The target is an Spx/MgsR family RNA polymerase-binding regulatory protein from Gammaproteobacteria. The site brings together both ends of its chain and a nearby loop.

Target sequence: MLNEDRIHLHVYGIRNCDSCRAALKWLQMRNVPHTFHDFRAEGIAPELLKNWLLSPHAAGLVNRRSTTWRQLSAEEKQAAEDNPLELLPAHPTLIKRPVITNGANILDIGFSPSHLEDYI

Starting binder, a 119-residue nanobody: QVQLVESGGGLVQAGGSLRLSCAASGSISNINSTGWYRQAPGKQRELVATIFSDGRLRYADSVKGRFTISRDNAKNTVYLQMNSLKPEDTAVYYCRHLIWEEGELIRYWGQGTQVTVSS

Computed backbone of the complex, before any changes:
């Protein structure tokens, strides 16, 4: 039986975000293999976002306290509630960051060093 | 291929002590850390304690002051000394090594050892 797996974390966010920088620094200092995915540079693959929205973490994905949220029209806010899969790729700064995964599974929305330390 | 073997589990009365051992078979270099995890029936596996290659230690809050993790490098063995055991410590205890292999960080698990603490 297999009793091993690989650790490689994926950090999704915006490179200049303080929480994203803190997460990347934490991973770097611990030599944890990782890849950063910048929403602005790469966008978000629709299938990835769909998987996140189907996950138990879906309710935590949208940052309704962001400047981007406050600047949305009433129609856009309603669209984010009704069909986030269509709206979020156009407004990636609405996504709480960082989103940290191992494979397809979300480990954190936001950066929790104690949770990551316990996970690995 | 690394294989981990846990030993030292068993049945013990509340307030008692056990010492778990994790021995690795094969040649191991570049260990990042070794940890003990536990899983009670119907619960998720949880961290108990970690010892890092630089000597840093980490404990779950529920075991601080009662459990001590240590390493004997000459024997390639990591220990968990468990004192003041409580019924809620009952679980299967797993050893985990986190090892660098060819630029990849690989997590290895043992098969586990049962610890049962009777009231």
């Amino acid at each position: 039986m297999l009793n091993e797996d690989r650790i490689h974390l994926h950090v999704y966010g915006i490179r200049n975000c303080d929480s994203c920088r803190a997460a990347l620094k934490w991973l770097q200092m611990r030599n944890v293999p990782h890849t950063f995915h910048d929403f602005r540079a790469e966008g978000i693959a629709p299938e990835l976002l769909k998987n996140w929205l189907l996950s138990p973490h879906a309710a935590g994905l949208v940052n309704r306290r962001s400047t981007t949220w406050r600047q949305l029209s009433a129609e856009e806010k309603q669209a984010a509630e009704d069909n986030p899969l269509e709206l979020l790729p156009a407004h990636p700064t609405l996504i709480k960051r960082p989103v940290i995964t191992n494979g397809a599974n979300i480990l954190d929305i936001g950066f929790s060093p104690s949770h990551l330390e316990d996970y690995i | 291929q690394v294989q981990l073997v846990e030993s030292g589990g068993g049945l013990v009365q509340a307030g008692g002590s056990l010492r778990l051992s994790c021995a690795a078979s094969g040649s191991i270099s570049n260990i990042n850390s070794t940890g003990w995890y536990r899983q009670a029936p119907g619960k998720q596996r949880e961290l108990v304690a970690t010892i890092f290659s630089d000597g840093r230690l980490r404990y779950a809050d529920s075991v601080k002051g009662r459990f001590t993790i240590s390493r004997d490098n000459a024997k390639n063995t990591v220990y968990l000394q468990m004192n003041s055991l409580k019924p809620e410590d009952t679980a299967v205890y797993y050893c985990r090594h986190l090892i660098w292999e060819e630029g990849e960080l690989i997590r290895y698990w043992g098969q586990g050892t049962q610890v049962t603490v009777s009231s």

Numbering is sequential along each chain and follows no antibody scheme. All structures and binding effects here come from computation, and none is measured in a laboratory.

At the start, binder residues 104 to 109, running from the CDR3 loop into the framework, lie along target Asn3 to Ile7. Binder Tyr37, Leu47, Phe52, Arg58 and Arg96 meet the target's other end, between Ser114 and Ile120. Each trial changes binder residues in the reference, the best design so far, and is judged against it.

## Trial 1

How do Asn32 to Gln and Phe52 to Leu change affinity for the target?

Prediction: They probably leave it about the same. In CDR1, Gln32 gains a hydrogen bond to the backbone of target Arg30, while in CDR2 the smaller Leu52 gives up most of the packing against target Glu117. Some contacts with target Tyr119 and Ile120 also go, so gains and losses may cancel. The starting design remains the reference.

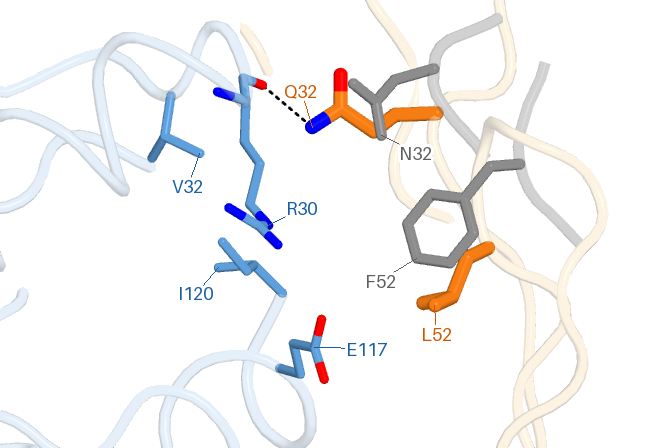
Asn32 to Gln and Phe52 to Leu, with old side chains in gray, new ones in orange, and target Arg30, Val32, Glu117 and Ile120 in blue. Each close-up shows one of several predicted models, with close polar atoms joined by dashes; the description keeps to bonds found in a majority of the models.

## Trial 2

In which direction do Trp100 to Asn and Ile106 to Glu push binding?

Prediction: Sharply downward. In the reference, these CDR3 residues supply packing, Trp100 against target Asn31 and Pro33, and Ile106 against target Arg6. The variant cannot be placed reliably, perhaps because polar replacements offer too little nonpolar surface.

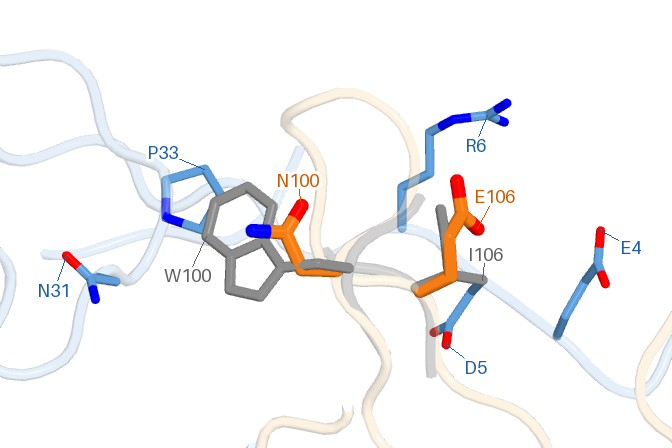
Trp100 to Asn and Ile106 to Glu, overlaid on the reference pose beside target Arg6, Asn31 and Pro33.

## Trial 3

Is the pair Arg58 to Lys and Leu105 to Val expected to enhance or reduce affinity?

Prediction: It is expected to reduce it greatly. Arg58, in CDR2, forms a salt bridge with target Asp118, rests against Glu117 and hydrogen-bonds to the Ser114 backbone. Leu105, in CDR3, pairs backbones with target Ile7 and packs against Ile7 and Pro33. Shorter side chains may fit both places poorly, but the variant's position is uncertain.

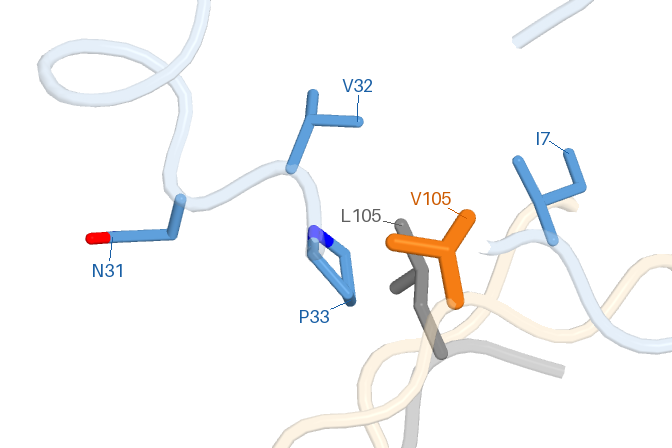
Leu105 to Val near target Ile7, Asn31, Val32 and Pro33.

## Trial 4

What would you expect from a binder carrying Arg58 to His and Glu104 to Gln?

Prediction: Expect much weaker binding. Both original residues form salt bridges, Arg58 with target Asp118 and CDR3's Glu104 with target Arg6. Largely neutral replacements would forfeit that attraction, which may be why no dependable complex emerges.

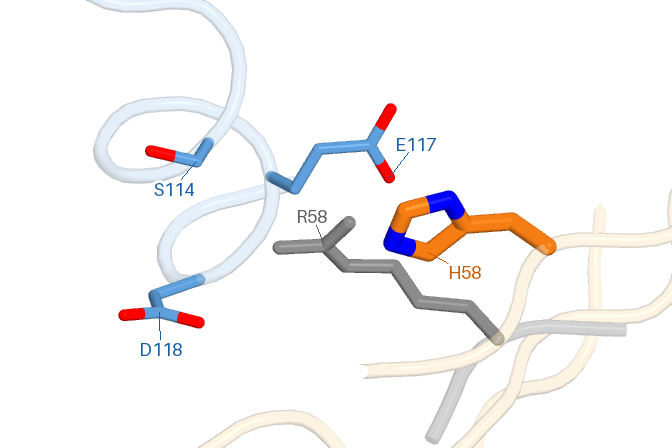
Arg58 to His near target Ser114, Glu117 and Asp118.

## Trial 5

Could Arg58 to Ser and Trp100 to Thr give the binder a tighter hold?

Prediction: No, a far looser one, with no settled binding position. Serine lacks the charge and reach that suit target Asp118, and threonine presumably cannot cover target Asn31 and Pro33 as the broad tryptophan ring does.

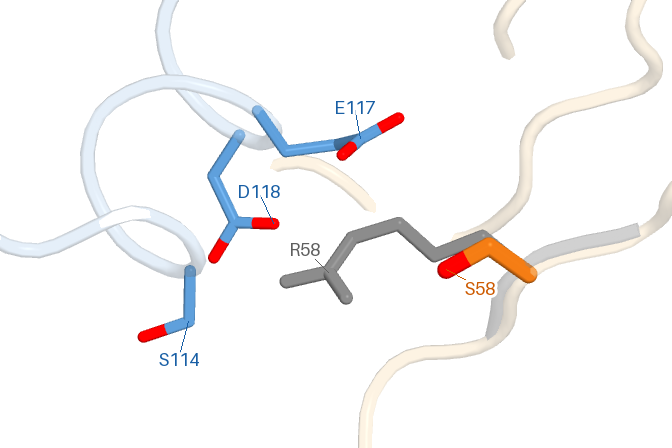
Arg58 to Ser, overlaid on the reference pose beside target Ser114, Glu117 and Asp118.

## Trial 6

Does the variant with Thr34 to Gln and Glu104 to Asp bind less well than the reference?

Prediction: No, it binds better. Position 34, in CDR1, has no lasting target contact before or after. The shorter Asp104 still lies against target Arg6 but loses the salt bridge here, and binder Arg58, Arg96 and Trp100 each lose some packing. The contacts do not explain the gain. Both changes are carried forward.

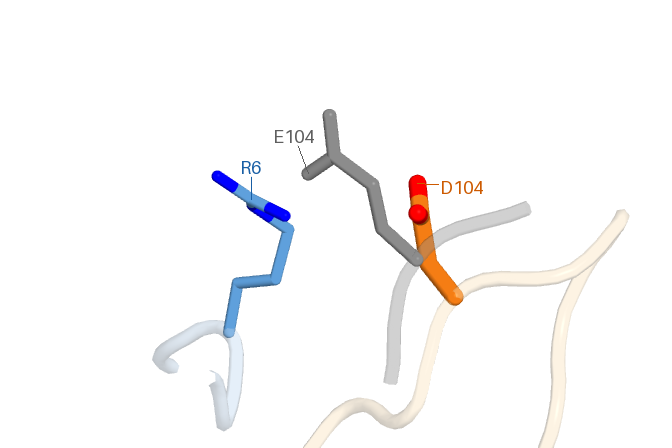
Glu104 to Asp beside target Arg6.

## Trial 7

How do Arg56 to Ser and Leu105 to Ser change affinity?

Prediction: They probably lower it a great deal. In the new reference, CDR2's Arg56 forms a salt bridge with target Glu117, and Leu105 sits against target Ile7, Val32 and Pro33. The variant's contacts are uncertain, but serine seems a poor substitute for either a positive charge or a nonpolar anchor.

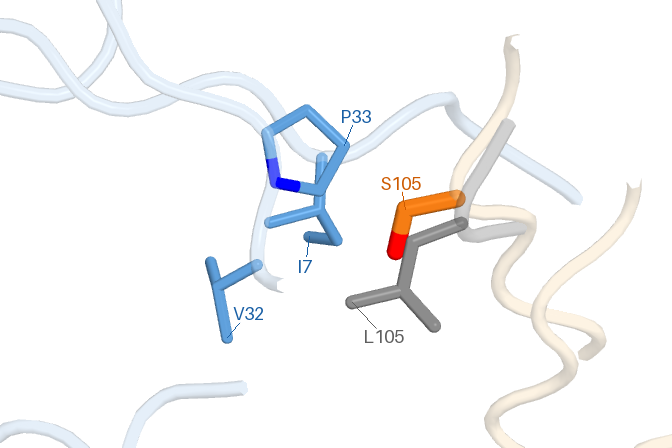
Leu105 to Ser, overlaid on the reference pose beside target Ile7, Val32 and Pro33.

## Trial 8

In which direction do Phe52 to Lys and Tyr108 to His push binding?

Prediction: Upward. His108, in CDR3, keeps tyrosine's packing against target Glu4 and adds a hydrogen bond to it. Lys52 trades packing against target Glu117 for a hydrogen bond to the Ile120 backbone, and its positive charge may suit this acidic end of the target. Neighbouring hydrogen bonds also rearrange, and neither change can take sole credit. Both enter the reference.

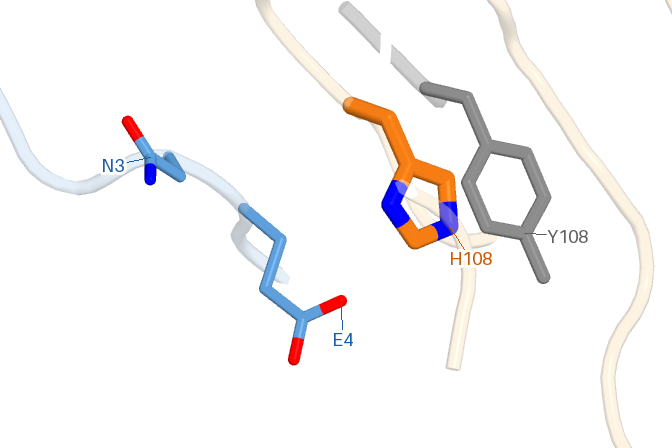
Tyr108 to His near target Asn3 and Glu4.

## Trial 9

Are Ile106 to Lys and Arg107 to Lys together expected to be affinity-enhancing or affinity-reducing?

Prediction: Strongly reducing. Ile106 lies against target Glu4 and Arg6. Its CDR3 neighbour Arg107 holds target Asp5 through backbone pairing and a salt bridge, and touches Ile7. No trustworthy arrangement is found for the variant, suggesting that isoleucine's packing, arginine's broad charged tip, or both matter.

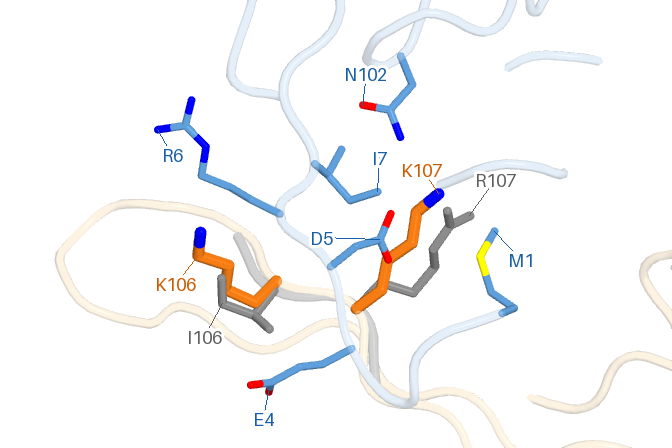
Ile106 to Lys and Arg107 to Lys, overlaid on the reference pose beside target Glu4, Asp5, Arg6 and Ile7.

## Trial 10

What would you expect if Lys52 to Leu and Arg107 to Asn were applied?

Prediction: Much weaker binding is likely. Asn107 keeps the backbone pairing with target Asp5, but a neutral hydrogen bond replaces the salt bridge. Leu52 loses the bond to target Ile120, and binder His108 loses its bond to target Glu4. A new bond from binder Trp109 to target Asp5 apparently cannot make up for these losses.

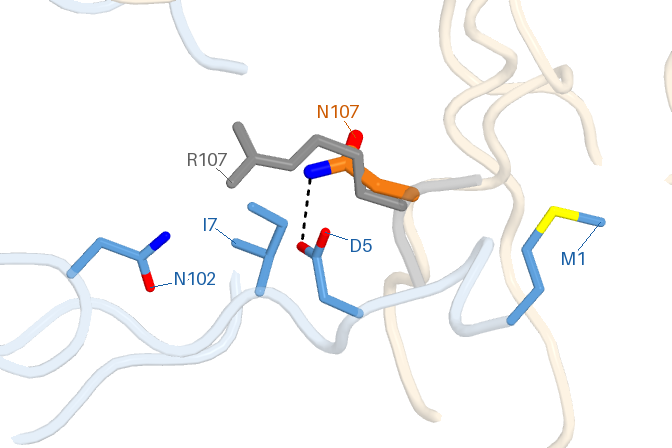
Arg107 to Asn near target Met1, Asp5, Ile7 and Asn102.

## Trial 11

Could Asn32 to Glu and Ser33 to Ala tighten the hold on the target?

Prediction: Yes, the hold is tighter. Of these CDR1 residues, only Ser33 grazes the target, at Ile120, and neither replacement keeps a stable contact. Elsewhere, binder Arg107 gains packing and a hydrogen bond with target Tyr119, while binder Trp100 loses contact with target Asn31. The benefit may therefore be indirect. Both changes are kept.

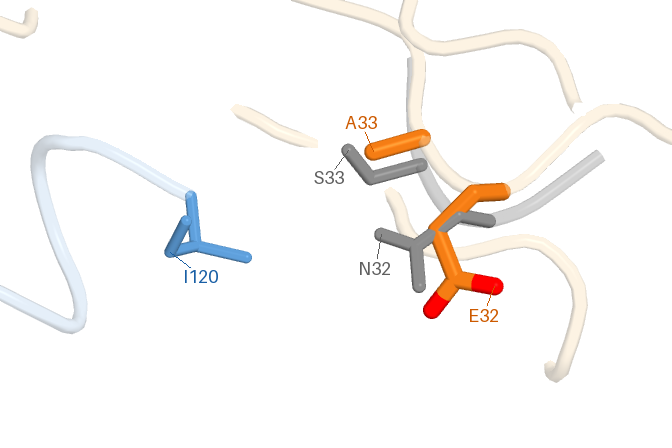
Asn32 to Glu and Ser33 to Ala, shown with target Ile120.

## Trial 12

With Lys52 to Met and His108 to Tyr, does the design bind less well than the reference?

Prediction: Yes, far less well. Tyr108 still touches target Glu4 but lacks histidine's hydrogen bond, and binder Ile106 loses its packing there too. Lys52 by now only brushes target Glu117 and Ile120, and Met52 makes no lasting contact. The losses at target Glu4 are a plausible cause, though removing the charge may contribute.

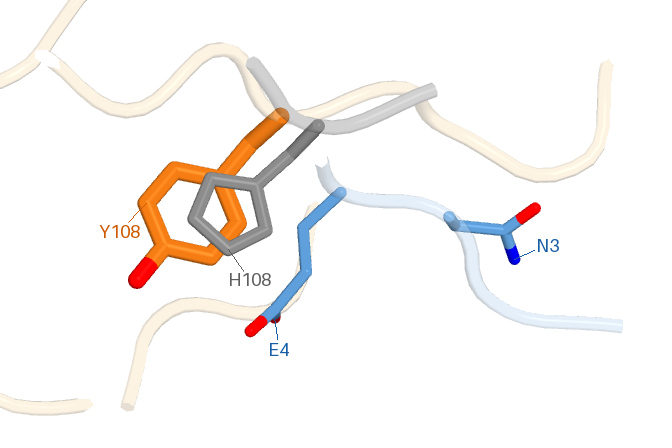
His108 to Tyr near target Asn3 and Glu4.

## Trial 13

How does affinity respond to Leu98 to Ile with His108 to Tyr?

Prediction: It probably falls steeply. Ile98, in CDR3, keeps leucine's contact with target Ile120 and adds one with Ile7. Yet target Glu4 again loses both its hydrogen bond to position 108 and its packing with binder Ile106. The repeated pattern points toward histidine's importance, although that change is never tested alone.

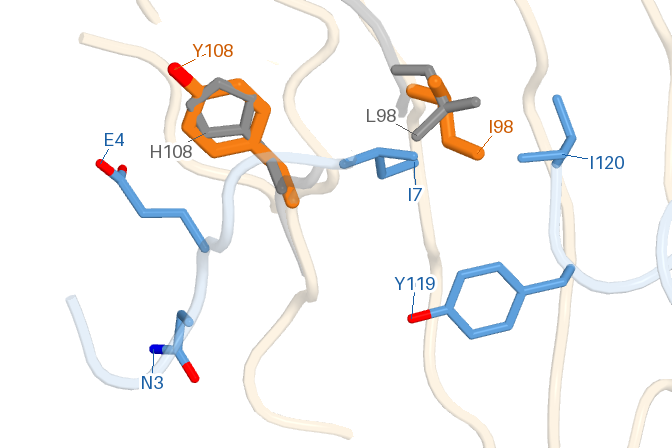
Leu98 to Ile and His108 to Tyr near target Glu4, Ile7 and Ile120.

## Trial 14

Which way do Arg58 to Lys and Ile106 to Leu push binding?

Prediction: A long way downward. Lys58 retains the salt bridge with target Asp118 and the packing against Glu117, but misses the Ser114 backbone. Leu106 touches the same target residues as isoleucine. Binder His108 also loses its bond to target Glu4, and binder Arg107 its packing against target Tyr119. Matching charge and bulk seems insufficient when shape differs.

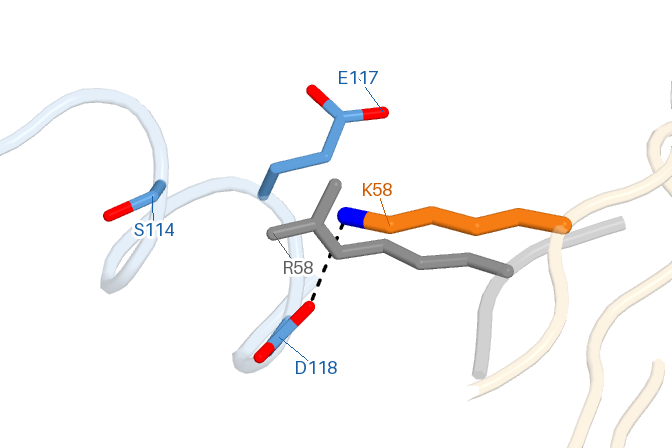
Arg58 to Lys near target Ser114, Glu117 and Asp118.

## Trial 15

Should Arg58 to Ala with His108 to Asn enhance affinity or reduce it?

Prediction: It should reduce it severely. Alanine cannot reproduce arginine's polar bonds to target Ser114 and Asp118. Asparagine can form hydrogen bonds but lacks the ring that rests against target Glu4. With no reliable structure for the variant, either loss could be responsible.

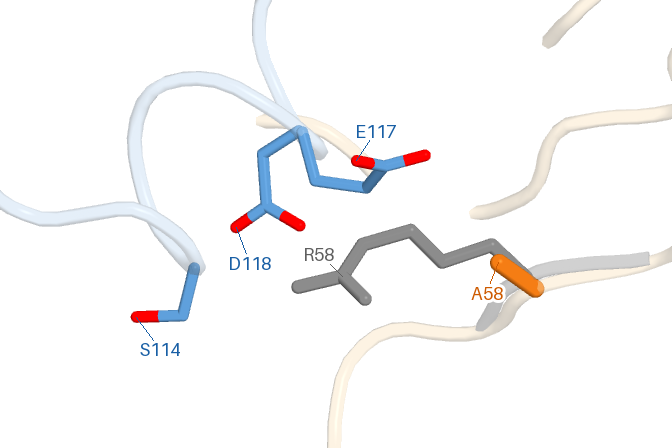
Arg58 to Ala, overlaid on the reference pose beside target Ser114, Glu117 and Asp118.

## Trial 16

What would you expect from Ile106 to Val and Arg107 to Lys?

Prediction: Expect far weaker binding, probably. Valine trims the side chain lying against target Glu4 and Arg6. Lysine keeps the charge but may be unable to link target Asp5 and Tyr119 as arginine's flat guanidinium group does. How this variant would sit is unresolved.

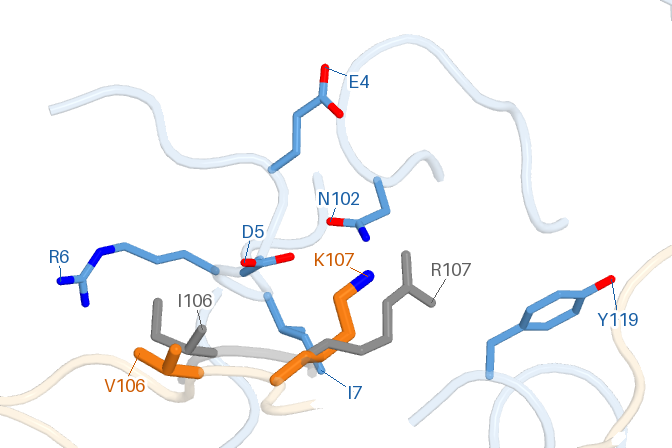
Ile106 to Val and Arg107 to Lys near target Glu4, Asp5, Arg6 and Tyr119.

## Trial 17

Could Leu98 to Phe and Trp100 to Tyr give a tighter hold?

Prediction: No, a much looser one. Leu98 rests against target Ile120, and Trp100 against target Pro33. Phenylalanine may crowd the first spot, or tyrosine may cover too little of the second, but there is no convincing model of the complex to distinguish these ideas.

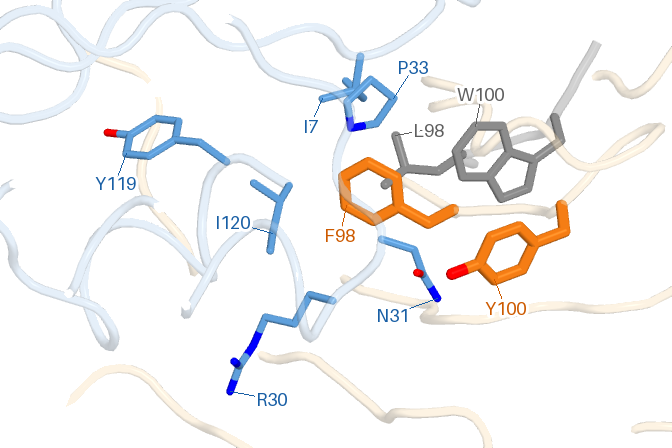
Leu98 to Phe and Trp100 to Tyr near target Ile7, Asn31, Pro33 and Ile120.

## Trial 18

Does the variant with Arg58 to His and Arg96 to Tyr bind less well than the reference?

Prediction: Yes, less well. His58 touches and hydrogen-bonds to target Asp118, but the salt bridge and the contacts with Ser114 and Glu117 go. In CDR3, Tyr96 loses arginine's bonds to the backbones of target Tyr119 and Ile120. New contacts, from binder Leu47 to target Tyr119 and binder Lys52 to target Glu117, may soften the loss.

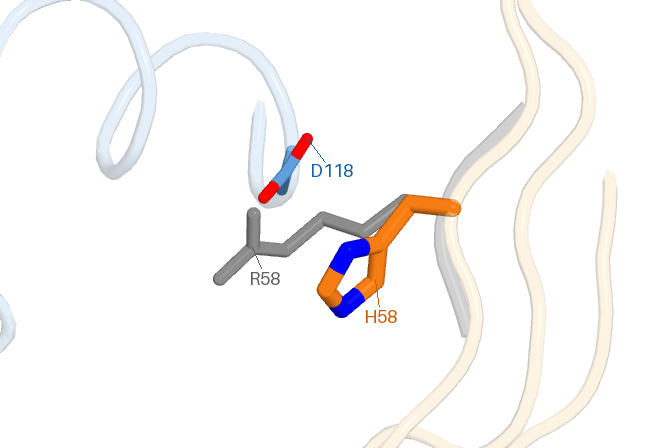
Arg58 to His beside target Asp118, with the reference binder overlaid on the variant's pose.

## Trial 19

How do Lys52 to Glu and Leu105 to Arg change affinity?

Prediction: They probably lower it sharply, and the binder finds no clear placement. Glu52 would put a negative charge near target Glu117, and Arg105 would bring a charged group to where leucine meets nonpolar target Ile7 and Pro33. Either mismatch could account for the result.

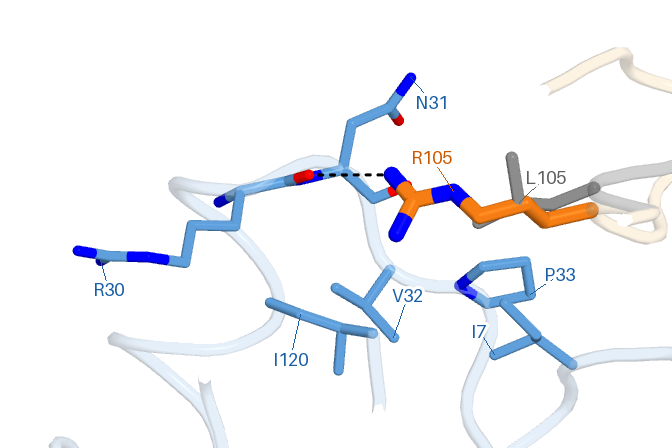
Leu105 to Arg near target Ile7, Val32 and Pro33.

## Which design comes out best?

The design from trial 11 does. It carries Asn32 to Glu, Ser33 to Ala, Thr34 to Gln, Phe52 to Lys, Glu104 to Asp and Tyr108 to His. It is predicted to bind far better than the start, with moderate confidence in its modelled interface.

Final sequence: QVQLVESGGGLVQAGGSLRLSCAASGSISNIEAQGWYRQAPGKQRELVATIKSDGRLRYADSVKGRFTISRDNAKNTVYLQMNSLKPEDTAVYYCRHLIWEEGDLIRHWGQGTQVTVSS

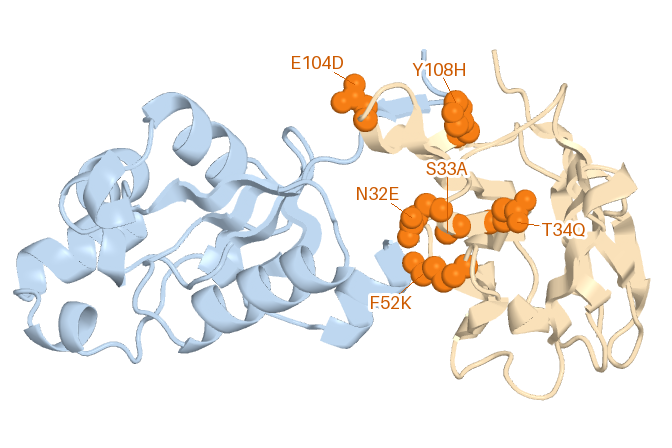
The final complex, with the target in pale blue, the binder in pale orange and side chains that differ from the start as orange spheres.

## What does this target want from a binder?

The predictions favor a binder strand whose backbone, at positions 105, 107 and 109, pairs with target Ile7, Asp5 and Asn3. Along it they favor nonpolar Leu105 against target Ile7 and Pro33, branched Ile106 against target Glu4 and Arg6, Arg107 linking target Asp5 and Tyr119, and His108 hydrogen-bonding to target Glu4. Acidic Asp104 faces target Arg6 and, in the final model, forms a salt bridge with it.

At the target's acidic C-terminal end, they favor positive hydrogen-bond donors: Arg58 for target Ser114 and Asp118, Arg96 for the terminal backbone, and Lys52 nearby. Binder Tyr37 and Leu47 also meet target Asp118, while binder Leu98 and Trp100 cover target Ile120 and Pro33.

Because the changes come in pairs, advice on any single position is an inference. The predictions argue against replacing binder Arg58 or Arg107, even with lysine, against shrinking Trp100, against altering Leu105 or Ile106, and against giving up His108.